# Exploring a nanobody's interface with an archaeal endonuclease

The target was an endonuclease from a Thermoproteota archaeon.

Target sequence: MEIKEKGKKYERELVELLKKYGWHSRRIPASLLDVIATKNDRIAVFEVKFTKEEKIKILKEQVANLYDWLSFFSYYPKKEAIIAVKFKRKGWKFINVKEIKDYSISCDMINTWIPWE

Starting nanobody sequence: QVQLVESGGGLVQPGGSLRLSCAASGFTFDGRIVAWFRQAPGKEREGVSWLLVIIGVATYVDSVKDRFTISRHNANNTVYLQMNMLKPEDTAIYYCAAARLGRPSRGSSAFDYWGQGTQVTVSS

Here is the predicted structure of the unmutated complex.
């Protein structure tokens, strides 16, 4: 299965996880944005990755795309850009990316965003 | 054949209301931004409101904020613009447009599909 097809699987998994915790969420197929979600006055946009490795690099262009989408939604007072990585057999990591730069995300990092809060 | 058809324009007094409709045929709005643009006489076409249809999230230019609401019909391939508290400055031809996938742009160059427009005139 190609990486893109596995990405779609994990995008759907993330959407269901977000719905479980009260978010209104959808995949945006064939777009530069993987997942979007709203809850109350919050809007969160997600780059979704899957890896078999213990870390993955996220390029600043991908982070910039998240912020392009957030700037589009001027009505939300709480706008969040999230990298969501599914590490094979180690679960999800969620990183709130507050600067447009490259990130290296590892399976042992502390989450800086969580869906249940 | 892809088509966007606007309806609901007309003449209205200042302070009045109108609801514009945009019906699509030949494609679905899923995954697209649908927008309303307007063009007043002697002015450039400007965006008014944008809707990311799949999740129902909207944005607006400041001049129509709290007066206009963009929304979609749940069961139909139709987007609405509810215009309340209309002012003479809102007089324009209003166009429905749909963006190609994958672009969060508000600018008209990001929109591939356009309706023919519907006239809104706000005059006492």
């Amino acid at each position: 299965m190609e990486i893109k097809e596995k990405g779609k699987k994990y995008e759907r998994e993330l959407v269901e996880l977000l719905k479980k915790y009260g978010w209104h969420s959808r995949r945006i197929p064939a777009s530069l944005l993987d997942v979007i979600a709203t809850k109350n006055d919050r809007i969160a946009v997600f780059e979704v990755k899957f890896t078999k490795e213990e870390k993955i690099k996220i390029l600043k262009e991908q982070v910039a795309n998240l912020y392009d989408w957030l700037s589009f939604f001027s009505y939300y007072p709480k706008k969040e850009a999230i990298i969501a990585v599914k590490f094979k057999r180690k679960g999800w990591k969620f990183i709130n990316v507050k600067e447009i730069k490259d990130y290296s995300i590892s399976c042992d990092m502390i989450n800086t965003w969580i869906p249940w809060e | 054949q892809v088509q966007l058809v606007e309806s609901g324009g007309g003449l209205v007094q200042p302070g009045g209301s109108l609801r514009l409709s945009c019906a699509a045929s030949g494609f679905t709005f899923d995954g697209r931004i649908v927008a309303w643009f307007r063009q007043a006489p002697g002015k450039e076409r400007e965006g008014v409101s944008w809707l990311l249809v799949i999740i129902g999230v909207a944005t607006y230019v400041d001049s129509v904020k709290d007066r206009f609401t963009i929304s979609r019909h749940n069961a139909n391939n139709t987007v609405y613009l509810q215009m309340n508290m209309l002012k003479p400055e809102d007089t324009a031809i209003y166009y429905c447009a749909a963006a190609r996938l994958g672009r969060p742009s508000r600018g008209s160059s990001a929109f591939d599909y356009w309706g023919q427009g519907t006239q809104v005139t706000v005059s006492s």

All structures and outcomes here came from computation, and none was measured in an experiment.

## CDR3 and CDR2 against the target's loops and strands

The first mutant carried Gly102Tyr in CDR3, numbering sequentially along each chain, and predicted binding was essentially unchanged. Glycine had only grazed the target's Ala30 and Ser31. Tyrosine rested against that serine, while the binder's Thr59 lost contact with the target's Phe72, so the gain and loss may have cancelled. The starting design remained the baseline, the design to beat.

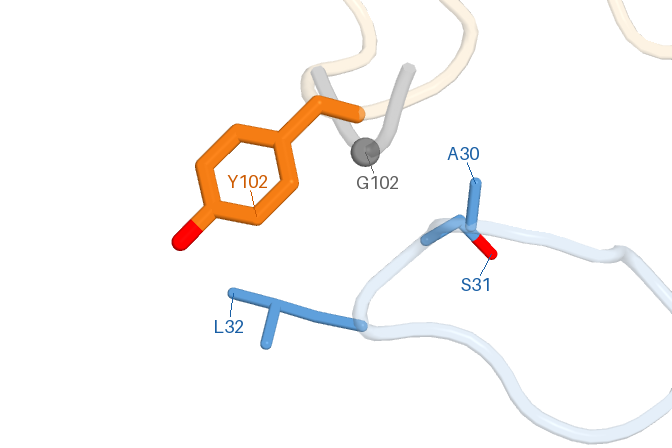
Gly102Tyr beside the target's Ala30, Ser31 and Leu32, with the old side chain gray, the new one orange and target residues blue. Only one of the repeated predictions is pictured each time, with dashes for its possible hydrogen bonds; the text goes by what most predictions agree on, which may be fewer bonds.

Over in CDR2, Ile55Leu made predicted binding weaker. Both side chains lay against the target's His24, Ser25, Arg26 and Ile36, but with leucine the backbone hydrogen bond to His24 disappeared. Isoleucine branches closer to the backbone, and that shape may have helped hold the main chain in position beside the target's strand.

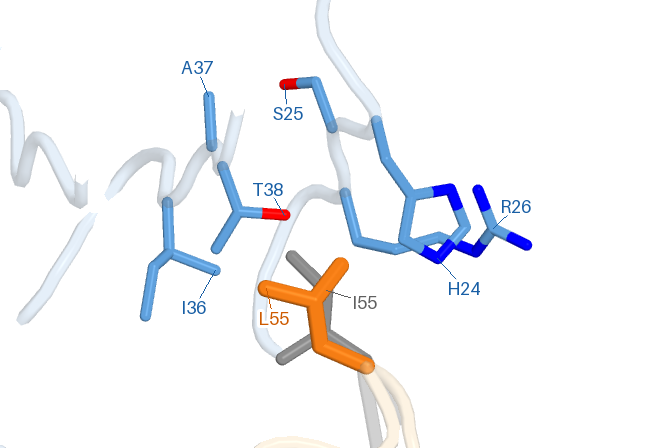
Ile55Leu with the target's His24, Ser25, Arg26 and Ile36.

The next mutant combined Gly31Ser and Ile33Leu in CDR1 with Gly102Asp and Arg106Asp in CDR3, and it ranked far lower. The glycines had made only glancing contacts, whereas Ile33 and Arg106 had both leaned on the target's Phe72. Disturbing the surroundings of that ring was one possible cause, but the mutant could not be placed reliably on the target, so its contacts were unknown.

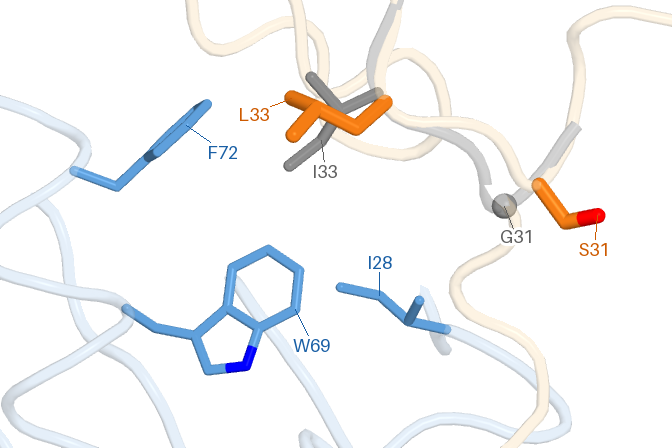
Ile33Leu and Gly31Ser, overlaid on the baseline pose, with the target's Ile28, Trp69 and Phe72.

With Ile55Phe in CDR2 and Leu101Lys, Gly102Asn and Pro104Leu in CDR3, computed binding went down sharply. No dependable complex emerged. In the baseline, Ile55 had fitted against the target's strands, and Pro104 against its helix at Asp68, Trp69 and Phe72. Bulkier side chains might have spoiled either fit, although no change could be blamed individually.

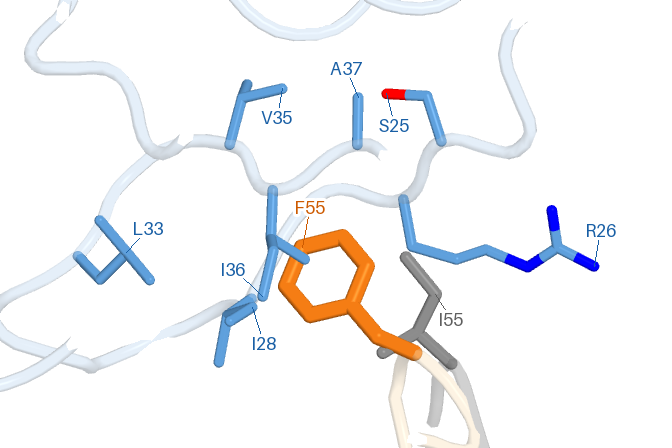
Ile55Phe, superimposed on the baseline pose, near the target's Ser25, Arg26, Ile28 and Ile36.

## Around the target's helix and neighbouring strands

On its own, Arg106Leu in CDR3 reduced predicted binding. Arginine had done two jobs, lying against the target's Phe72 and hydrogen bonding to that residue's backbone. Leucine kept the nonpolar contact, but its side chain had no donor for the hydrogen bond, which probably accounted for the loss.

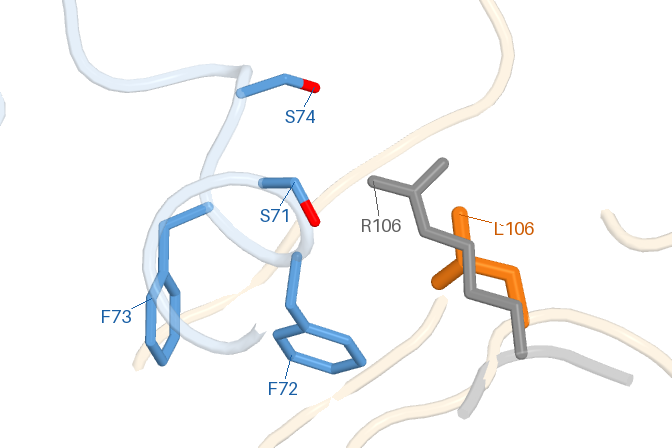
Arg106Leu beside the target's Ser71, Phe72, Phe73 and Ser74.

Ile33Val in CDR1, together with Leu52Asn, Ile54Leu and Thr59Val in CDR2, was expected to hurt badly. The binder's Ile33 and Thr59 had touched the target's Phe72, Ile54 its Arg26, and Leu52 its Trp69 and Phe73. A polar asparagine seemed a poor partner for those aromatic rings, but with several changes and no trustworthy placement, that remained a guess.

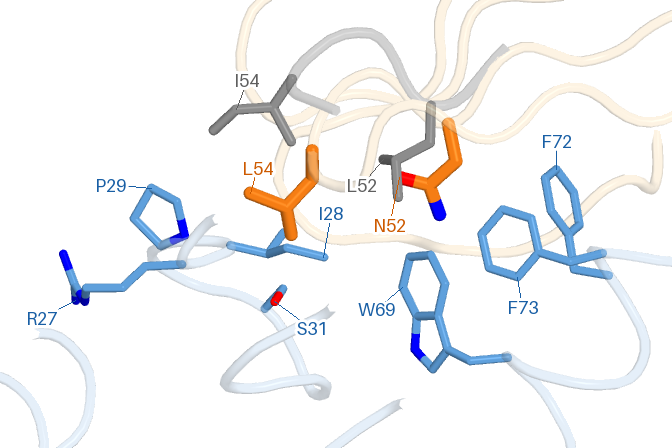
Ile54Leu and Leu52Asn, laid onto the baseline pose, with the target's Ile28, Pro29, Trp69 and Phe73.

Back in CDR3, Gly102Phe ranked lower than the baseline. Where glycine had hardly reached the target, phenylalanine met its Ser31 and Trp69, but the binder's Ile54 lost contact with the target's Arg26. Size alone was an unlikely explanation, since tyrosine had been tolerated here. Perhaps this ring settled differently and shifted CDR2.

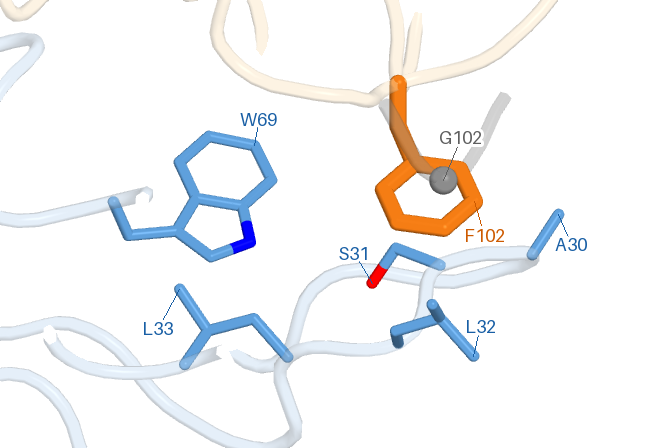
Gly102Phe among the target's Ala30, Ser31, Leu32 and Trp69.

Changes across all three CDRs, Ile33Thr, Ile55Val, Gly102Arg and Pro104Val, left predicted binding far weaker. Ile33 and Pro104 had sat against the target's Phe72, and Ile55 against its strands, so both patches were altered while a long, charged side chain replaced glycine. The resulting arrangement was too uncertain to show which change mattered.

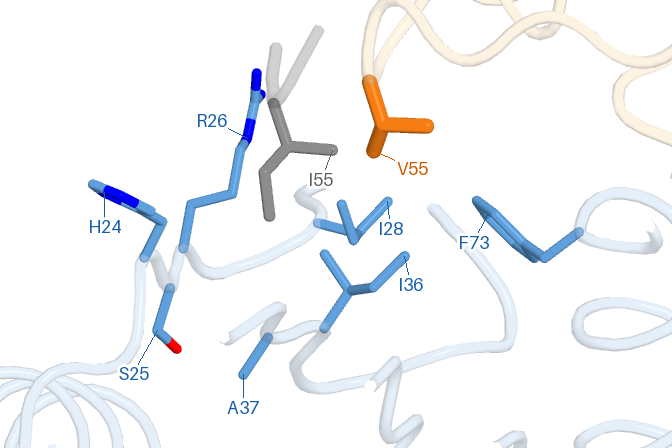
Ile55Val with the target's His24, Ser25, Arg26 and Ile36.

## The target's Ala30 loop and aromatic patch

Leu101Pro, a single change in CDR3, made predicted binding stronger. Leucine had only skimmed the target's Ala30, whereas proline nestled against it, and the binder's Leu52 gained contact with the target's Ile36. Because proline restricts the backbone, it may have favored a loop shape that seated the nanobody better. This mutant became the baseline, and Pro101 was carried forward.

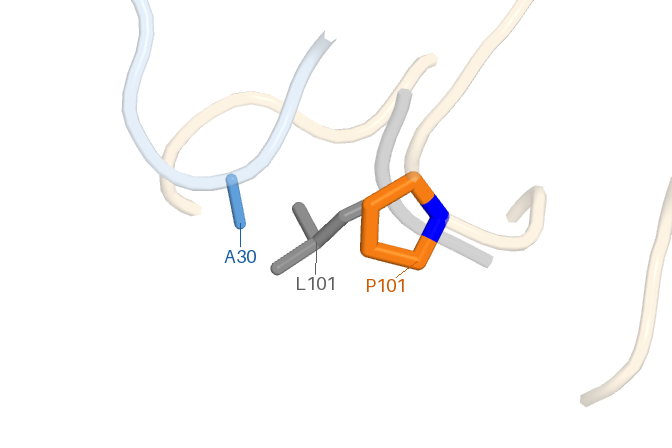
Leu101Pro next to the target's Ala30.

On that background, Leu52Met and Ile55Ser in CDR2 with Gly102Tyr and Ser105Tyr in CDR3 greatly reduced predicted binding. Leu52 and Ile55 had both made nonpolar contact with the target's Ile36, while Gly102 and Ser105 had touched the target only lightly. A small, polar serine at 55 could have given up much of that packing, though there was no reliable complex to confirm it.

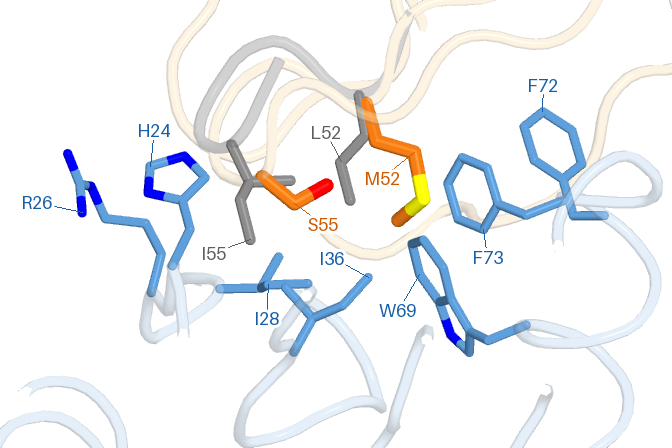
Ile55Ser and Leu52Met, overlaid on the baseline pose, with the target's His24, Arg26, Ile36, Trp69 and Phe73.

The CDR2 change Val57Ala ranked about level with the baseline. Alanine still reached the target's Phe73 and Tyr76, as valine had, although the binder's Ile33 lost a contact with the target's Trp69. A methyl group apparently sufficed at this spot. The baseline kept its valine.

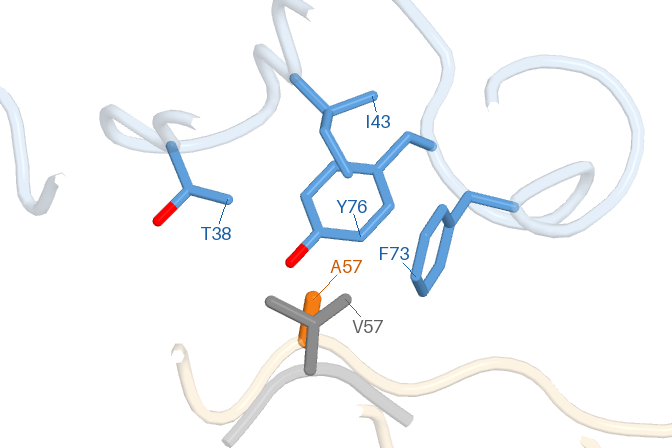
Val57Ala with the target's Thr38, Ile43, Phe73 and Tyr76.

In CDR1, Asp30Glu left computed binding much the same and was not kept. Aspartate had made no lasting contact, and the longer glutamate just brushed the target's Pro29. The binder's Leu52 also lost its contact with the target's Ile36 at no evident cost, which suggested that this contact was dispensable.

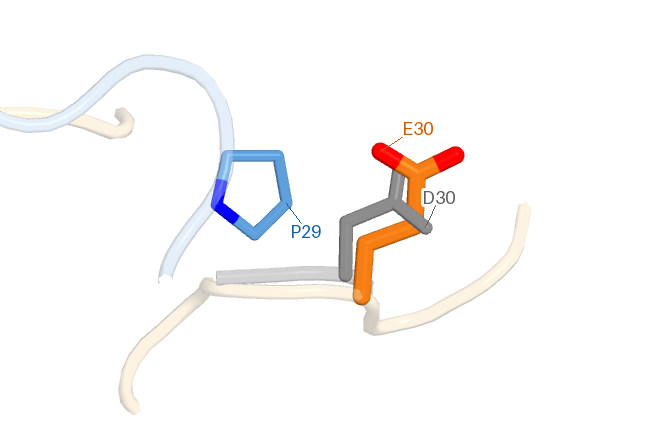
Asp30Glu near the target's Pro29.

When Val57Ala came with Ala99Leu, Gly102Thr and Arg106Pro in CDR3, computed binding went down steeply. Proline at 106 still touched the target's Phe72 but lacked arginine's hydrogen bonds to that residue's backbone and to the target's Ser74. Ala57 kept the target's Phe73 but lost its Tyr76, and the binder's Pro101 came away from the target's Ala30. Thr102 met the target's Leu32, while position 99 stayed out of steady contact. Given the Arg106Leu result, the missing hydrogen bonds were a plausible contributor.

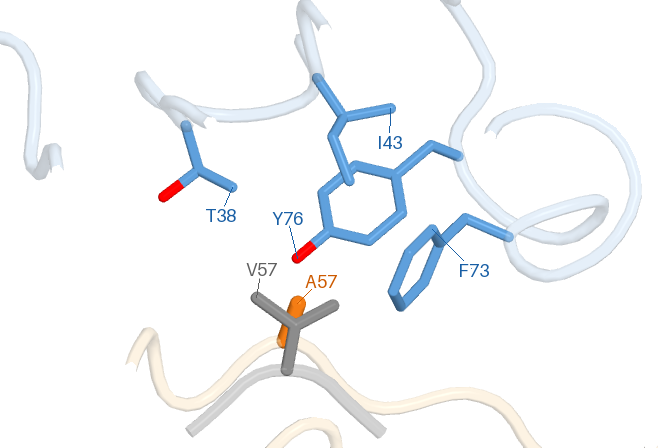
Val57Ala shown against the target's Thr38, Ile43, Phe73 and Tyr76.

## The CDR2 face and the length of CDR3

Leu52Ile, which moved a branch point in one CDR2 side chain, made predicted binding far weaker. Isoleucine retained the target's Trp69 and Phe73 and lost its Ile36. The contacts did not explain so large a drop, because the same loss had been harmless with Asp30Glu. Branching next to the backbone may simply have fitted poorly here.

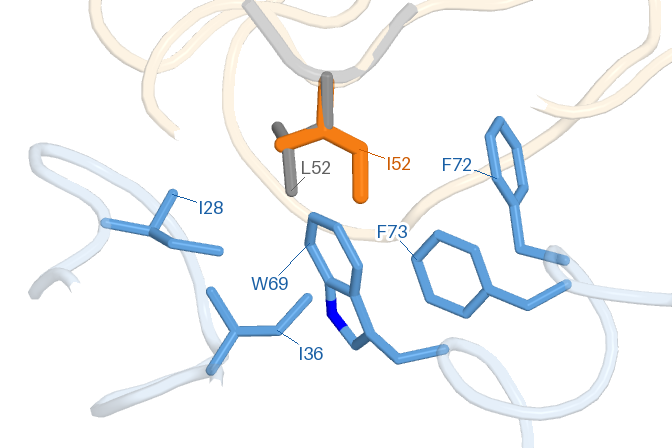
Leu52Ile among the target's Ile28, Ile36, Trp69, Phe72 and Phe73.

A mutant bearing Gly31Ala, Ile54Leu, Thr59Ile and Pro104Thr, spread over the three CDRs, ranked much lower. Gly31 had lain at the edge of the target's Ile28 and Pro29, Ile54 against its Arg26 and Pro29, and Thr59 and Pro104 against its Phe72. No convincing binding geometry was found. Every mutant that replaced Pro104 had fared badly, though always with other changes alongside.

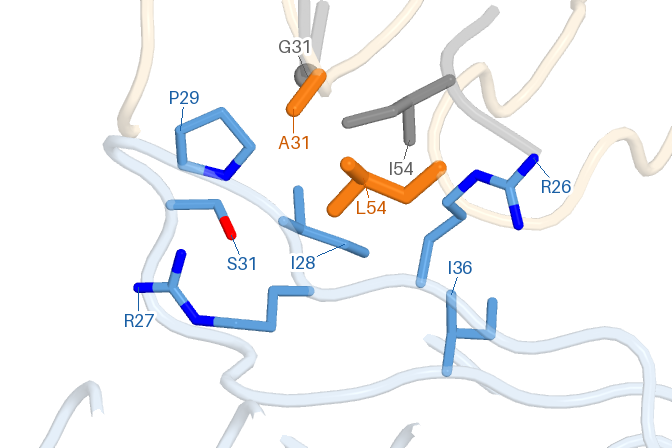
Ile54Leu and Gly31Ala, superimposed on the baseline pose, with the target's Arg26, Ile28 and Pro29.

When Val57Ala was joined by Ala99Lys, Gly102Thr and Phe111Tyr in CDR3, predicted binding was improved. In place of glycine's faint contacts, Thr102 hydrogen bonded to the backbone of the target's Ala30, and its own backbone bonded to that of the target's Leu32. Next door, Pro101 gained contact with the target's Ile28 and Ser31. Ala57 preserved valine's contacts with the target's Phe73 and Tyr76, and positions 99 and 111 had no steady contact before or after.

Elsewhere, Leu52 let go of the target's Ile36 and Ile54 of its Pro29, and the binder's Arg72 no longer sat close to the like-charged Arg26 of the target. The new hydrogen bonds and the eased repulsion may both have helped. Still, threonine had not formed those bonds in the mutant containing Arg106Pro, so the credit belonged to the combination. All four changes entered the baseline.

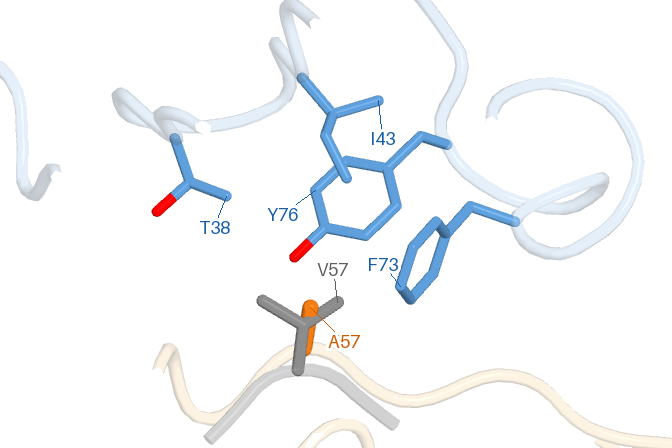
Val57Ala alongside the target's Thr38, Ile43, Phe73 and Tyr76.

With Ser108Pro in CDR3, predicted binding was about unchanged, and the baseline kept its serine. Neither residue made a persistent contact with the target, and this part of the loop seemed to accept a stiffer backbone without benefiting from it.

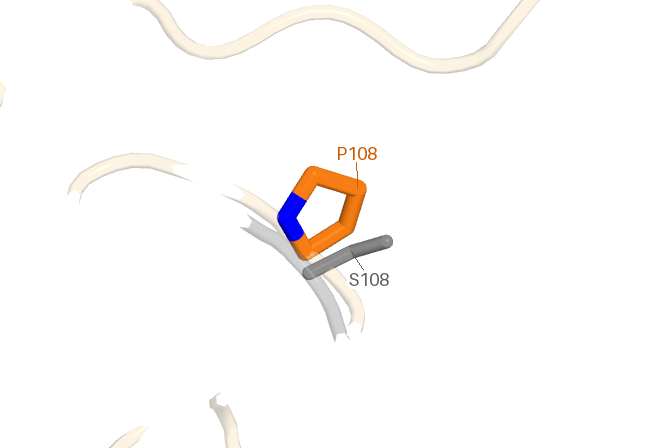
Ser108Pro, with no target residue near enough to be drawn.

Leu52Tyr, Ala57Val and Ala58Tyr in CDR2, plus Ser105Ile in CDR3, sent computed binding far down. Leu52 and Ala57 had rested on the target's Phe73, while Ala58 and Ser105 had only grazed the same aromatic patch. Valine had already been tolerated at 57, so crowding by the other, larger side chains seemed likelier, but the mutant's position on the target was too doubtful to tell.

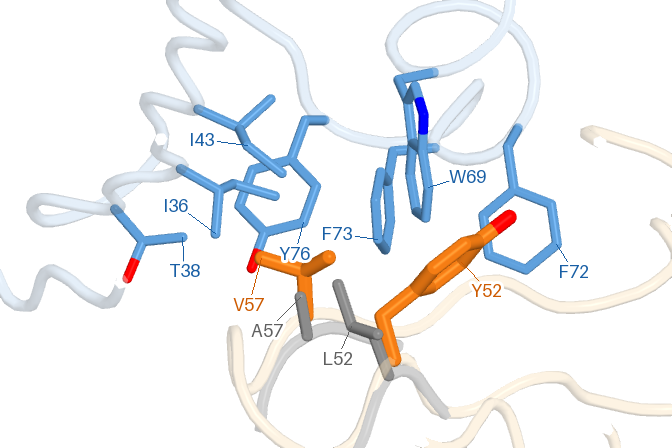
Ala57Val and Leu52Tyr, laid onto the baseline pose, with the target's Ile36, Trp69, Phe72, Phe73 and Tyr76.

## The whole interface

The best design overall carried Val57Ala, Ala99Lys, Leu101Pro, Gly102Thr and Phe111Tyr. It ranked far higher than the starting nanobody, and its interface was predicted with confidence.

Final sequence: QVQLVESGGGLVQPGGSLRLSCAASGFTFDGRIVAWFRQAPGKEREGVSWLLVIIGAATYVDSVKDRFTISRHNANNTVYLQMNMLKPEDTAIYYCAAKRPTRPSRGSSAYDYWGQGTQVTVSS

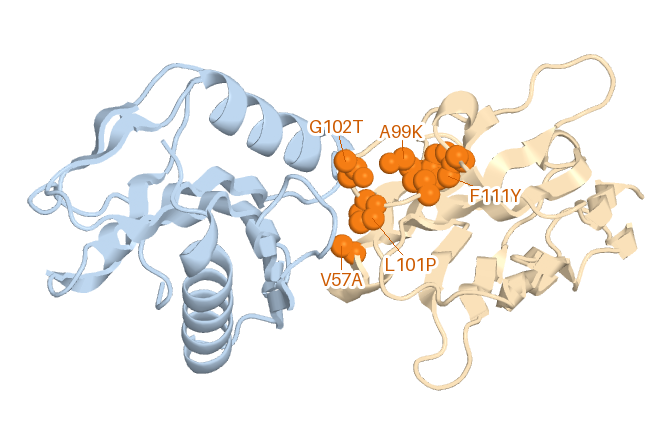
The final complex, with the target pale blue, the binder pale orange and the side chains that differ from the start as orange spheres.

So what did this target want from a binder? Around the target's Trp69, Phe72, Phe73 and Tyr76, the predictions favored a close-fitting, largely nonpolar surface, supplied by the binder's Ile33, Trp50, Leu52, Thr59 and Pro104, with either alanine or valine at 57. The framework's Lys65 lay against the target's Tyr75. At binder position 106 they favored arginine, which could both touch the target's Phe72 and donate hydrogen bonds.

Along the target's strands, the binder's Ile54 met the target's Arg26, and Ile55 combined packing with a backbone hydrogen bond to its His24. Shape appeared to matter as much as hydrophobicity, since isoleucine was preferred to leucine at 55 and the reverse held at 52. Against the target's loop from Ile28 to Leu32, the predictions favored proline at 101 and, in the company of the other retained changes, a hydrogen-bonding threonine at 102, with the binder's Arg103 resting on the target's Leu32.

They argued against moving the branch point at 52 or 55, placing phenylalanine at 102, or giving up the hydrogen bonds at 106. They were also consistently unfavorable to replacing several of the binder's main contact residues at once.